User: The target is a FISUMP domain-containing protein from Reichenbachiella sp.

Target sequence: MNKIVWFFALCLPLNTLAQSEVLVDQRDDQSYGIGEVNGQIWMLENLNLETDLSKKLSTKEEIRYPQIKGRWYHMNELDSICPVDWRLPTADDWIGYFDLLSKMTGAAPKINSRKADITITKFSRHFDLFTADNPLNIVPAGIFQGSVFMYAPESADYWLQNLTTEKREQNNKGYKPVKISYPGKSHIHLFNEFTVIHSHDHHLELDEMELLRRFLIRCIKEDQ

Starting nanobody, numbered sequentially along the chain: EVQLQASGGGLVQAGGSLRLSCAASRSSYIIQTMGWYRQAPGKQRELVASISRGRIEAYPDSVKGRFAISRDNAENTVYLQMNSLKPEDTAVYYCNTQDEYNDFFWGQGTQVTVSS

Co-folded model of the target and the binder:
């Protein structure tokens, strides 16, 4: 069972003398800062669980990007990737975060375009999603394409909980829910000024390059 | 839909150089990333070079220092300068783009053959 553990951190600002909350991952005993963001408890650090499929920065890359932490995970390892009682964010969880940012900054997010399984959210003013004070401590950490580290320091991608759509089918006997599961894996692509939520479509073969991509993980505590 | 036209492949002796180019058709979409991939017979397609709209370059170790990618954002054209070519570089080379929706678009490929 995963635990939330309180620590004192002597490096906190003087006006924040509270204990820091952490998640201890029972699989490897690593600790991650956590915090309440828009009424949900989020990890405030990227997952760093070592797996056979995950990638990490080389020593050279760590020296070049000391602010980038965590591991990049393949789509095939997502089903149990978050610690027990934690889950991948949904698109709606991220939209809630953008609503919070809008209240904090006065920069109103809006959907500027929508394509099939893609939503683009842009802010009405220039807003740096990667500012040092952002509530999730998100940095433009890039991705892996196969073994190649790319896109840092311009963007970050995170895996989402896959879309499961309940569709009600009507027949002579009434409605019956039909759960639709998509074989692709959803992700969010974050830029300074806009965000793309990409849900891969159900019946199409995945693009060959998507099979090589690895993205970051942030988990949210499950509701009880 | 983005259409891609690649050129510049051919036969070259080991140690030689080639320059590939690939022009993307005009589109209402913003091209975020352009790249080159290659596929040898019986192998999976692999990234050779990638360049972002901000001109951040990425290469696998197998070509780093020998290959150089560049792009012309006004013309939506990507180039690959391949120097110090080895027989192991023999493959079909594909250019690609990724737009602001994170969708991939592929060219038809151009054969590069490096003789020993």
């Amino acid at each position: 069972m995963n635990k939330i553990v309180w620590f004192f951190a002597l490096c906190l600002p003087l006006n924040t003398l509270a204990q820091s909350e952490v998640l201890v991952d029972q699989r490897d005993d690593q600790s991650y800062g956590i915090g309440e963001v828009n009424g949900q408890i989020w990890m405030l650090e990227n997952l760093n669980l070592e797996t056979d499929l995950s990638k990490k920065l080389s020593t050279k890359e760590e020296i070049r990007y000391p602010q980038i932490k965590g591991r990049w995970y393949h789509m095939n390892e997502l089903d149990s990737i978050c610690p027990v009682d934690w889950r991948l964010p949904t698109a709606d969880d991220w939209i809630g975060y953008f609503d919070l940012l809008s209240k904090m900054t006065g920069a109103a997010p809006k959907i500027n375009s929508r394509k099939a399984d893609i939503t683009i959210t842009k802010f009405s003013r220039h807003f740096d999603l990667f500012t040092a004070d952002n509530p999730l401590n998100i940095v433009p950490a890039g991705i892996f394409q196969g073994s190649v580290f790319m896109y840092a320091p311009e963007s970050a991608d995170y895996w989402l909980q896959n879309l499961t759509t309940e569709k009600r089918e009507q027949n002579n006997k009434g409605y019956k829910p039909v759960k639709i599961s998509y074989p692709g894996k959803s992700h969010i692509h974050l830029f300074n000024e806009f965000t793309v939520i990409h849900s891969h479509d159900h019946h199409l073969e995945l693009d060959e390059m998507e099979l090589l991509r690895r993205f970051l993980i942030r988990c949210i505590k499950e509701d009880q | 839909e983005v259409q891609l036209q690649a050129s510049g492949g051919g036969l070259v002796q080991a140690g030689g150089s080639l320059r590939l180019s690939c022009a993307a058709s005009r589109s209402s979409y913003i091209i975020q990333t352009m790249g080159w991939y290659r596929q040898a017979p019986g192998k999976q397609r692999e990234l050779v070079a990638s360049i972002s709209r901000g001109r951040i370059e990425a290469y696998p170790d197998s070509v780093k220092g020998r290959f150089a990618i560049s792009r012309d954002n006004a013309e939506n054209t990507v180039y690959l300068q391949m120097n110090s070519l080895k027989p192991e570089d023999t493959a079909v080379y594909y250019c690609n783009t990724q737009d602001e929706y994170n969708d991939f678009f592929w060219g038809q490929g151009t054969q590069v053959t490096v003789s020993s």

Expert: All structures and binding outcomes here are computed, and none has been checked by experiment.

User: The first round tries D103T in the binder's CDR3. What happens?

Expert: Predicted affinity holds about level, so the starting sequence remains the working design. D103 forms a salt bridge with target K115, while the neutral threonine finds no lasting partner. The bridge from binder R45 to target E208 also disappears, suggesting that neither charge pair is essential.

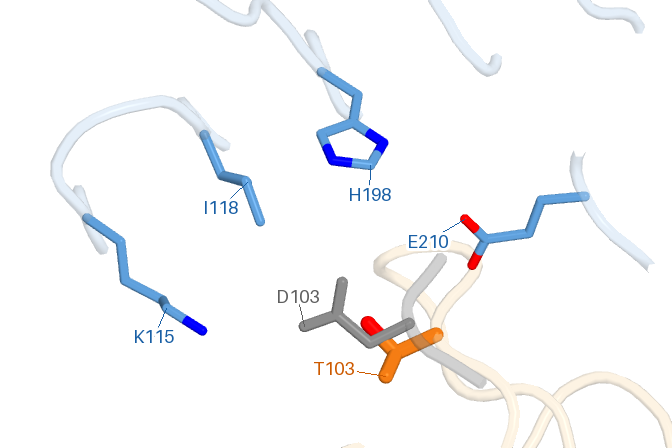
D103T is shown with target K115, I118, H198 and E210, with the old side chain gray, the new one orange and target residues blue. The close-ups each come from a single predicted structure, whose polar contacts are dashed; the text counts only contacts that most of the models share.

User: What about G54I in CDR2 with N102D in CDR3?

Expert: Predicted affinity falls sharply, and both are discarded. G54 only grazes target E154, as N102 does target D157 and H187. The variant has no reliable docking arrangement. Isoleucine might crowd a spot suited to glycine, or aspartate might repel D157, but the effects cannot be separated.

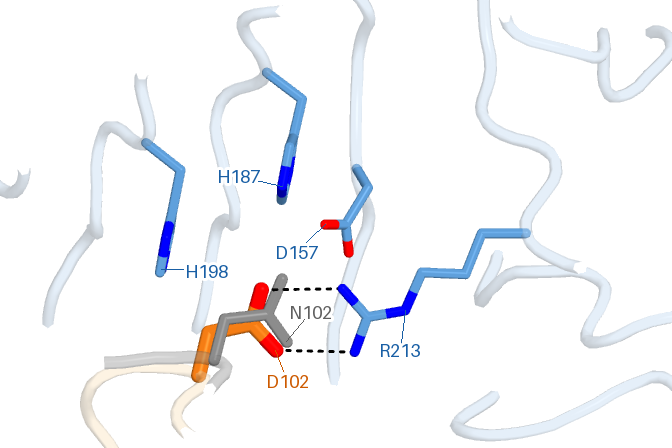
N102D is shown with target D157, H187, H198 and R213.

User: How does Q32F in CDR1 fare?

Expert: The modelled interaction gets stronger, and F32 enters the working design. Glutamine rests against target F191, whereas phenylalanine reaches H189 too, probably because a broad ring suits these aromatic strand residues. Binder I30 also settles against target F194. Near target Q145, binder Y37 gains a hydrogen bond and L47 loses contact, while the R45 salt bridge drops out.

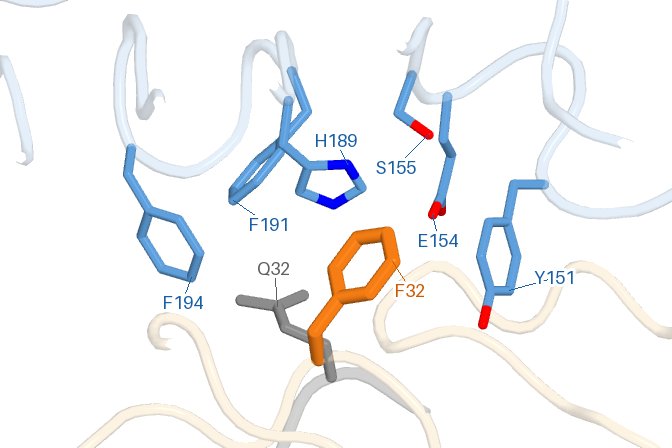
Q32F is shown with target residues including Y151, H189, F191 and F194.

User: And F32R together with E100D in CDR3?

Expert: The pair weakens the modelled interaction and is set aside. Arginine keeps contact with target F191 but loses H189. Binder E100 has a salt bridge to target K122, while D100 lies against F194 instead. Either change could contribute.

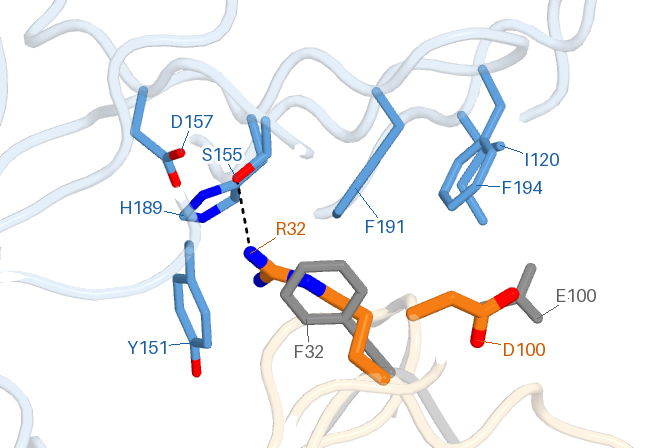
F32R and E100D are shown with target residues including H189, F191 and F194.

User: What does E100D do alone?

Expert: Predicted affinity falls, so E100 stays. Aspartate keeps the charge but is one carbon shorter, apparently too short to reach target K122, and merely brushes I120 and V196. Since this substitution is costly by itself, the previous loss cannot be pinned on arginine.

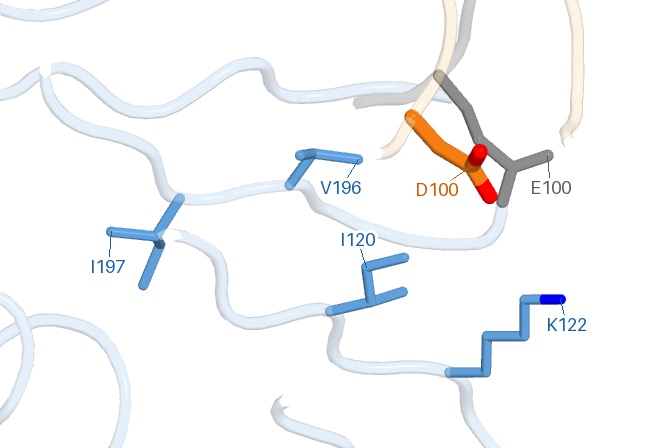
E100D is shown with target I120, K122, V196 and I197.

User: What comes of I56V and Y59Q, both in CDR2?

Expert: The modelled interaction becomes much weaker, and neither is kept. I56 lies against Y151, P153 and E154 in a target loop, while Y59 hardly meets target V148. No dependable pose emerges for the variant. Valine may cover the loop less well, or glutamine may disturb the binder's own structure.

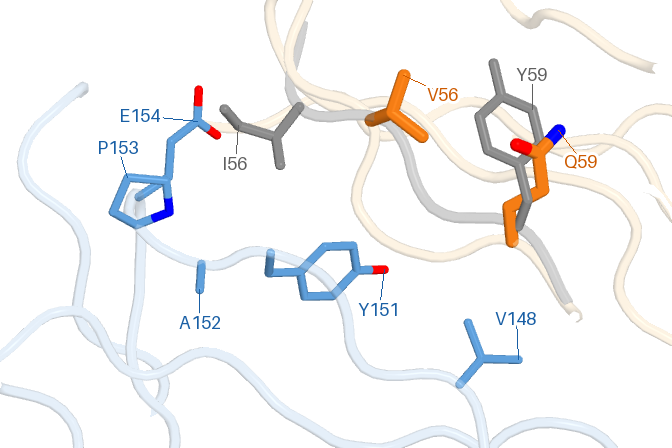
I56V and Y59Q are shown near target V148, Y151, P153 and E154, with the variant laid onto the earlier design's pose.

User: How about F32V?

Expert: Predicted affinity falls, and the working design keeps F32. Valine still touches target F191 but misses H189, and binder I30 loses target F194. Being hydrophobic seems insufficient here without the ring's size and shape.

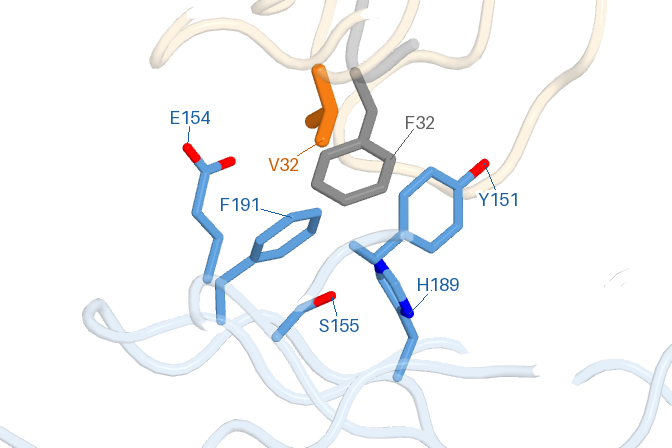
F32V is shown with target residues including Y151, H189 and F191.

User: What happens with I56Y plus Q98E in CDR3?

Expert: Predicted affinity rises, and both join the working design. Q98 hydrogen-bonds to target Y151 and R213. Glutamate, similar in size but negative, keeps the Y151 bond and forms a salt bridge with R213. Y56 gives up isoleucine's contact with Y151 but retains P153 and E154, and aromatic rings often sit well on proline. Either substitution could be behind the gain.

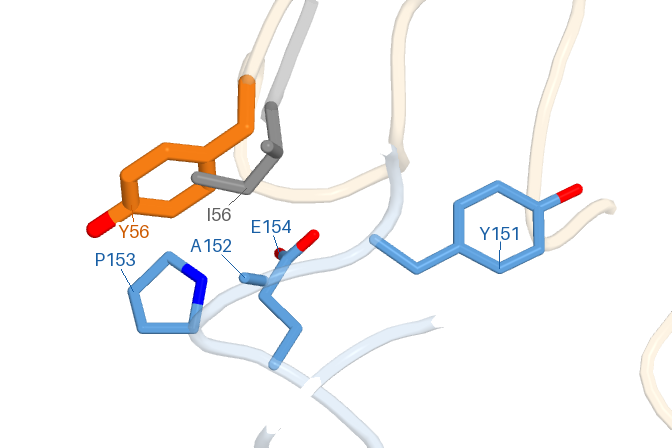
I56Y is shown with target Y151, A152, P153 and E154.

User: And Y59F?

Expert: The modelled interaction is essentially unchanged, so Y59 stays. Both rings only skim target V148, and the tyrosine hydroxyl appears to add little at this edge of the interface.

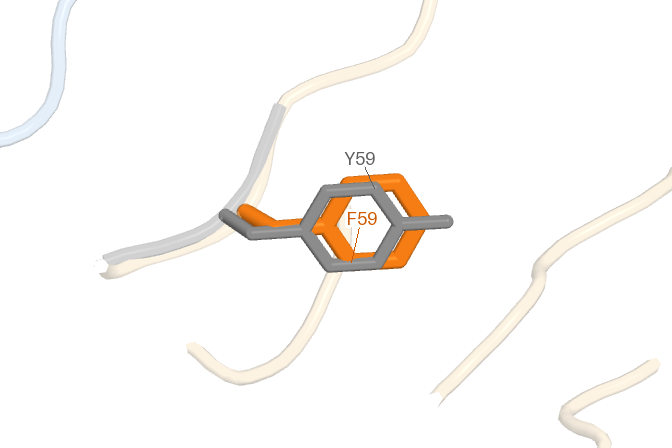
Y59F is shown with no target residue close enough to be drawn.

User: What about I30M in CDR1 with E100A?

Expert: Predicted affinity stays about the same, and neither is adopted. Methionine meets target F194 as isoleucine does. Alanine loses the K122 salt bridge but nestles against target F191 and F194. Binder E98 adds packing with target Y151, while binder Y101 leaves target I118. The K122 bridge thus looks replaceable. Aspartate may have fared worse because it loses the bridge while keeping a charge beside nonpolar residues.

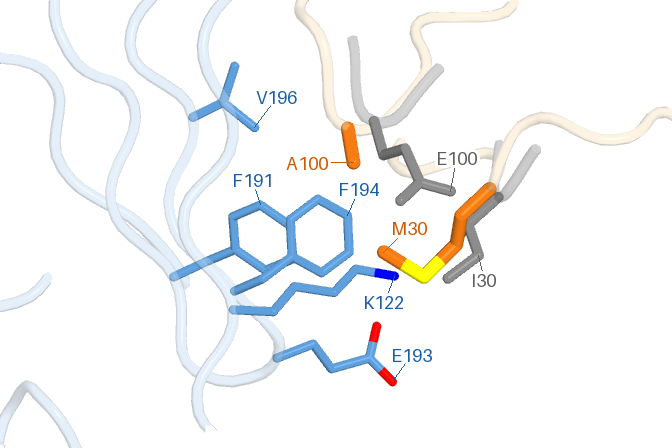
E100A and I30M are shown with target K122, F191, E193, F194 and V196.

User: How do F32L and E98D fare together?

Expert: The modelled interaction gets weaker, so F32 and E98 remain. In the working design, F32 now lies against target Y151 and H189. Leucine touches F191 instead, and binder I30 again loses F194. D98 still hydrogen-bonds to Y151 but makes no salt bridge with R213. Both replacements seem to lack reach, though their shares of the loss are unknown.

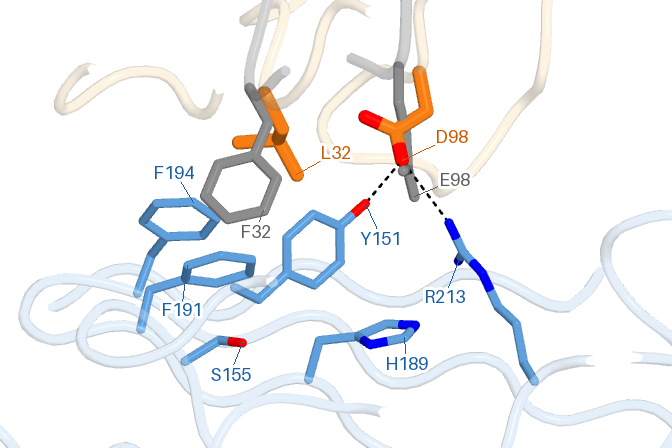
F32L and E98D are shown with target residues including Y151, H189, F191 and R213.

User: What does S52D in CDR2 do?

Expert: Predicted affinity drops steeply, and serine is retained. S52 hydrogen-bonds to target E154, whereas aspartate puts a negative charge beside that glutamate. Repulsion is the likely cause. The backbone hydrogen bond from binder G54 to E154 also goes, as does the contact between binder I30 and target F194.

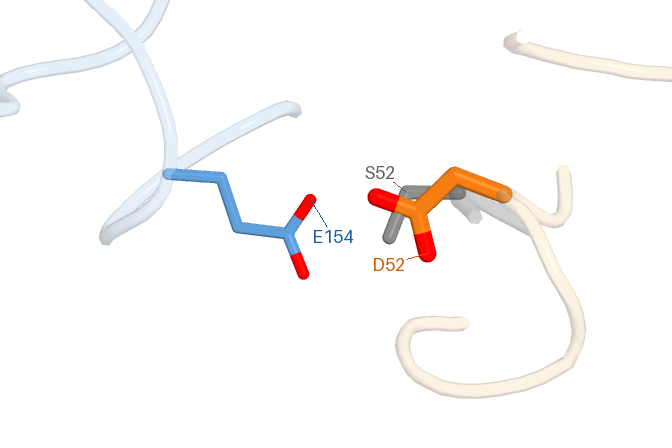
S52D is shown with target E154.

User: And S52P with F104D in CDR3?

Expert: This makes the modelled interaction far weaker, and both are dropped. The variant cannot be placed on the target with confidence. Proline lacks the hydroxyl that bonds to E154 and constrains the backbone. F104 rests against target D207, E210 and R213, so aspartate would remove a large ring and add negative charge near acidic residues. Either could be enough.

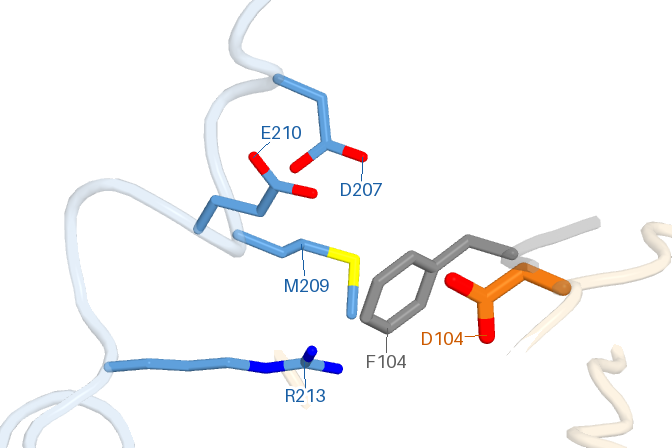
F104D is shown with target D207, M209, E210 and R213.

User: What about T33A in CDR1 with R53I in CDR2?

Expert: The modelled interaction gets stronger, and the working design takes both. Alanine loses threonine's hydrogen bond to target Y151 but still fits against it. R53 has a salt bridge with target E193, whereas isoleucine lies on F191. Binder F32 also gains target F194, while binder Y101 loses I118 and D103 loses its bridge to K115. Better nonpolar packing around the aromatic patch may outweigh these losses, though neither substitution is tested alone.

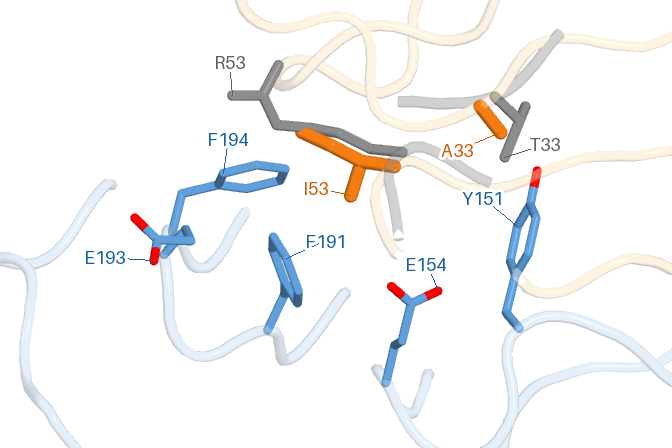
R53I and T33A are shown with target Y151, E154, F191, E193 and F194.

User: How does Y101G in CDR3 fare?

Expert: Predicted affinity hardly moves, so Y101 stays. Tyrosine leans on target R114, and its backbone hydrogen-bonds to H198. Glycine makes only faint contact with these and with I118 and V196. Binder Y29 moves against R114 and N102 against H187, which may compensate.

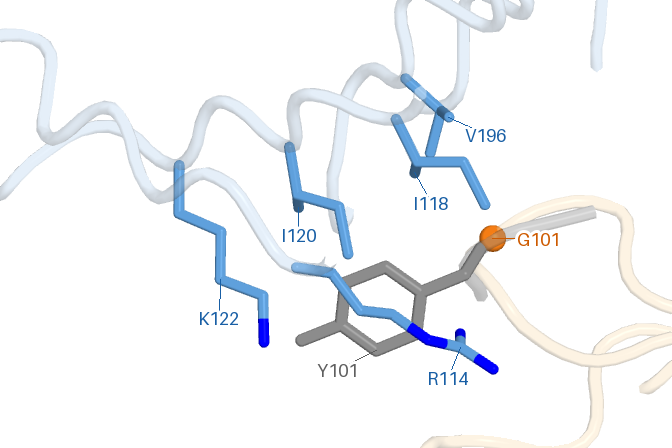
Y101G is shown with target R114, I118, I120, K122 and V196.

User: Which design is best overall?

Expert: The working design with Q32F, T33A, R53I, I56Y and Q98E. Its predicted affinity is far above that of the start, and its interface is modelled with confidence.

Final sequence: EVQLQASGGGLVQAGGSLRLSCAASRSSYIIFAMGWYRQAPGKQRELVASISIGRYEAYPDSVKGRFAISRDNAENTVYLQMNSLKPEDTAVYYCNTEDEYNDFFWGQGTQVTVSS

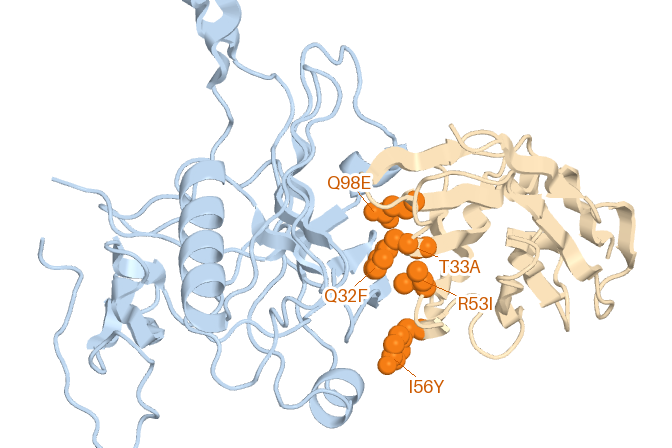
The whole final complex is shown with the target pale blue, the binder pale orange and side chains that differ from the start as orange spheres.

User: What does this target want from a binder?

Expert: The predictions favor nonpolar cover for target Y151, H189, F191 and F194. Binder position 32 does best with phenylalanine, supported by I30, A33 and I53. Target E154 suits a small, neutral hydrogen-bond donor at 52, alongside the G54 backbone, while Y56 covers P153. Glutamate at 98 links target Y151 and R213. F104 lies across the D207 to R213 region, and framework Y37 and W106 meet M209. The evidence for A33, I53, G54, Y56, E98 and F104 comes from paired substitutions, so their individual importance is less certain.

The predictions disfavor negative charge at 52, valine at 32 and aspartate at 100. Shortening 98 or placing aspartate at 102 or 104 also looks risky, though each is tried only in a pair. Y59F, Y101G and D103T make little predicted difference, suggesting that the outer contacts are more forgiving than the aromatic patch and the hydrogen bonds to E154.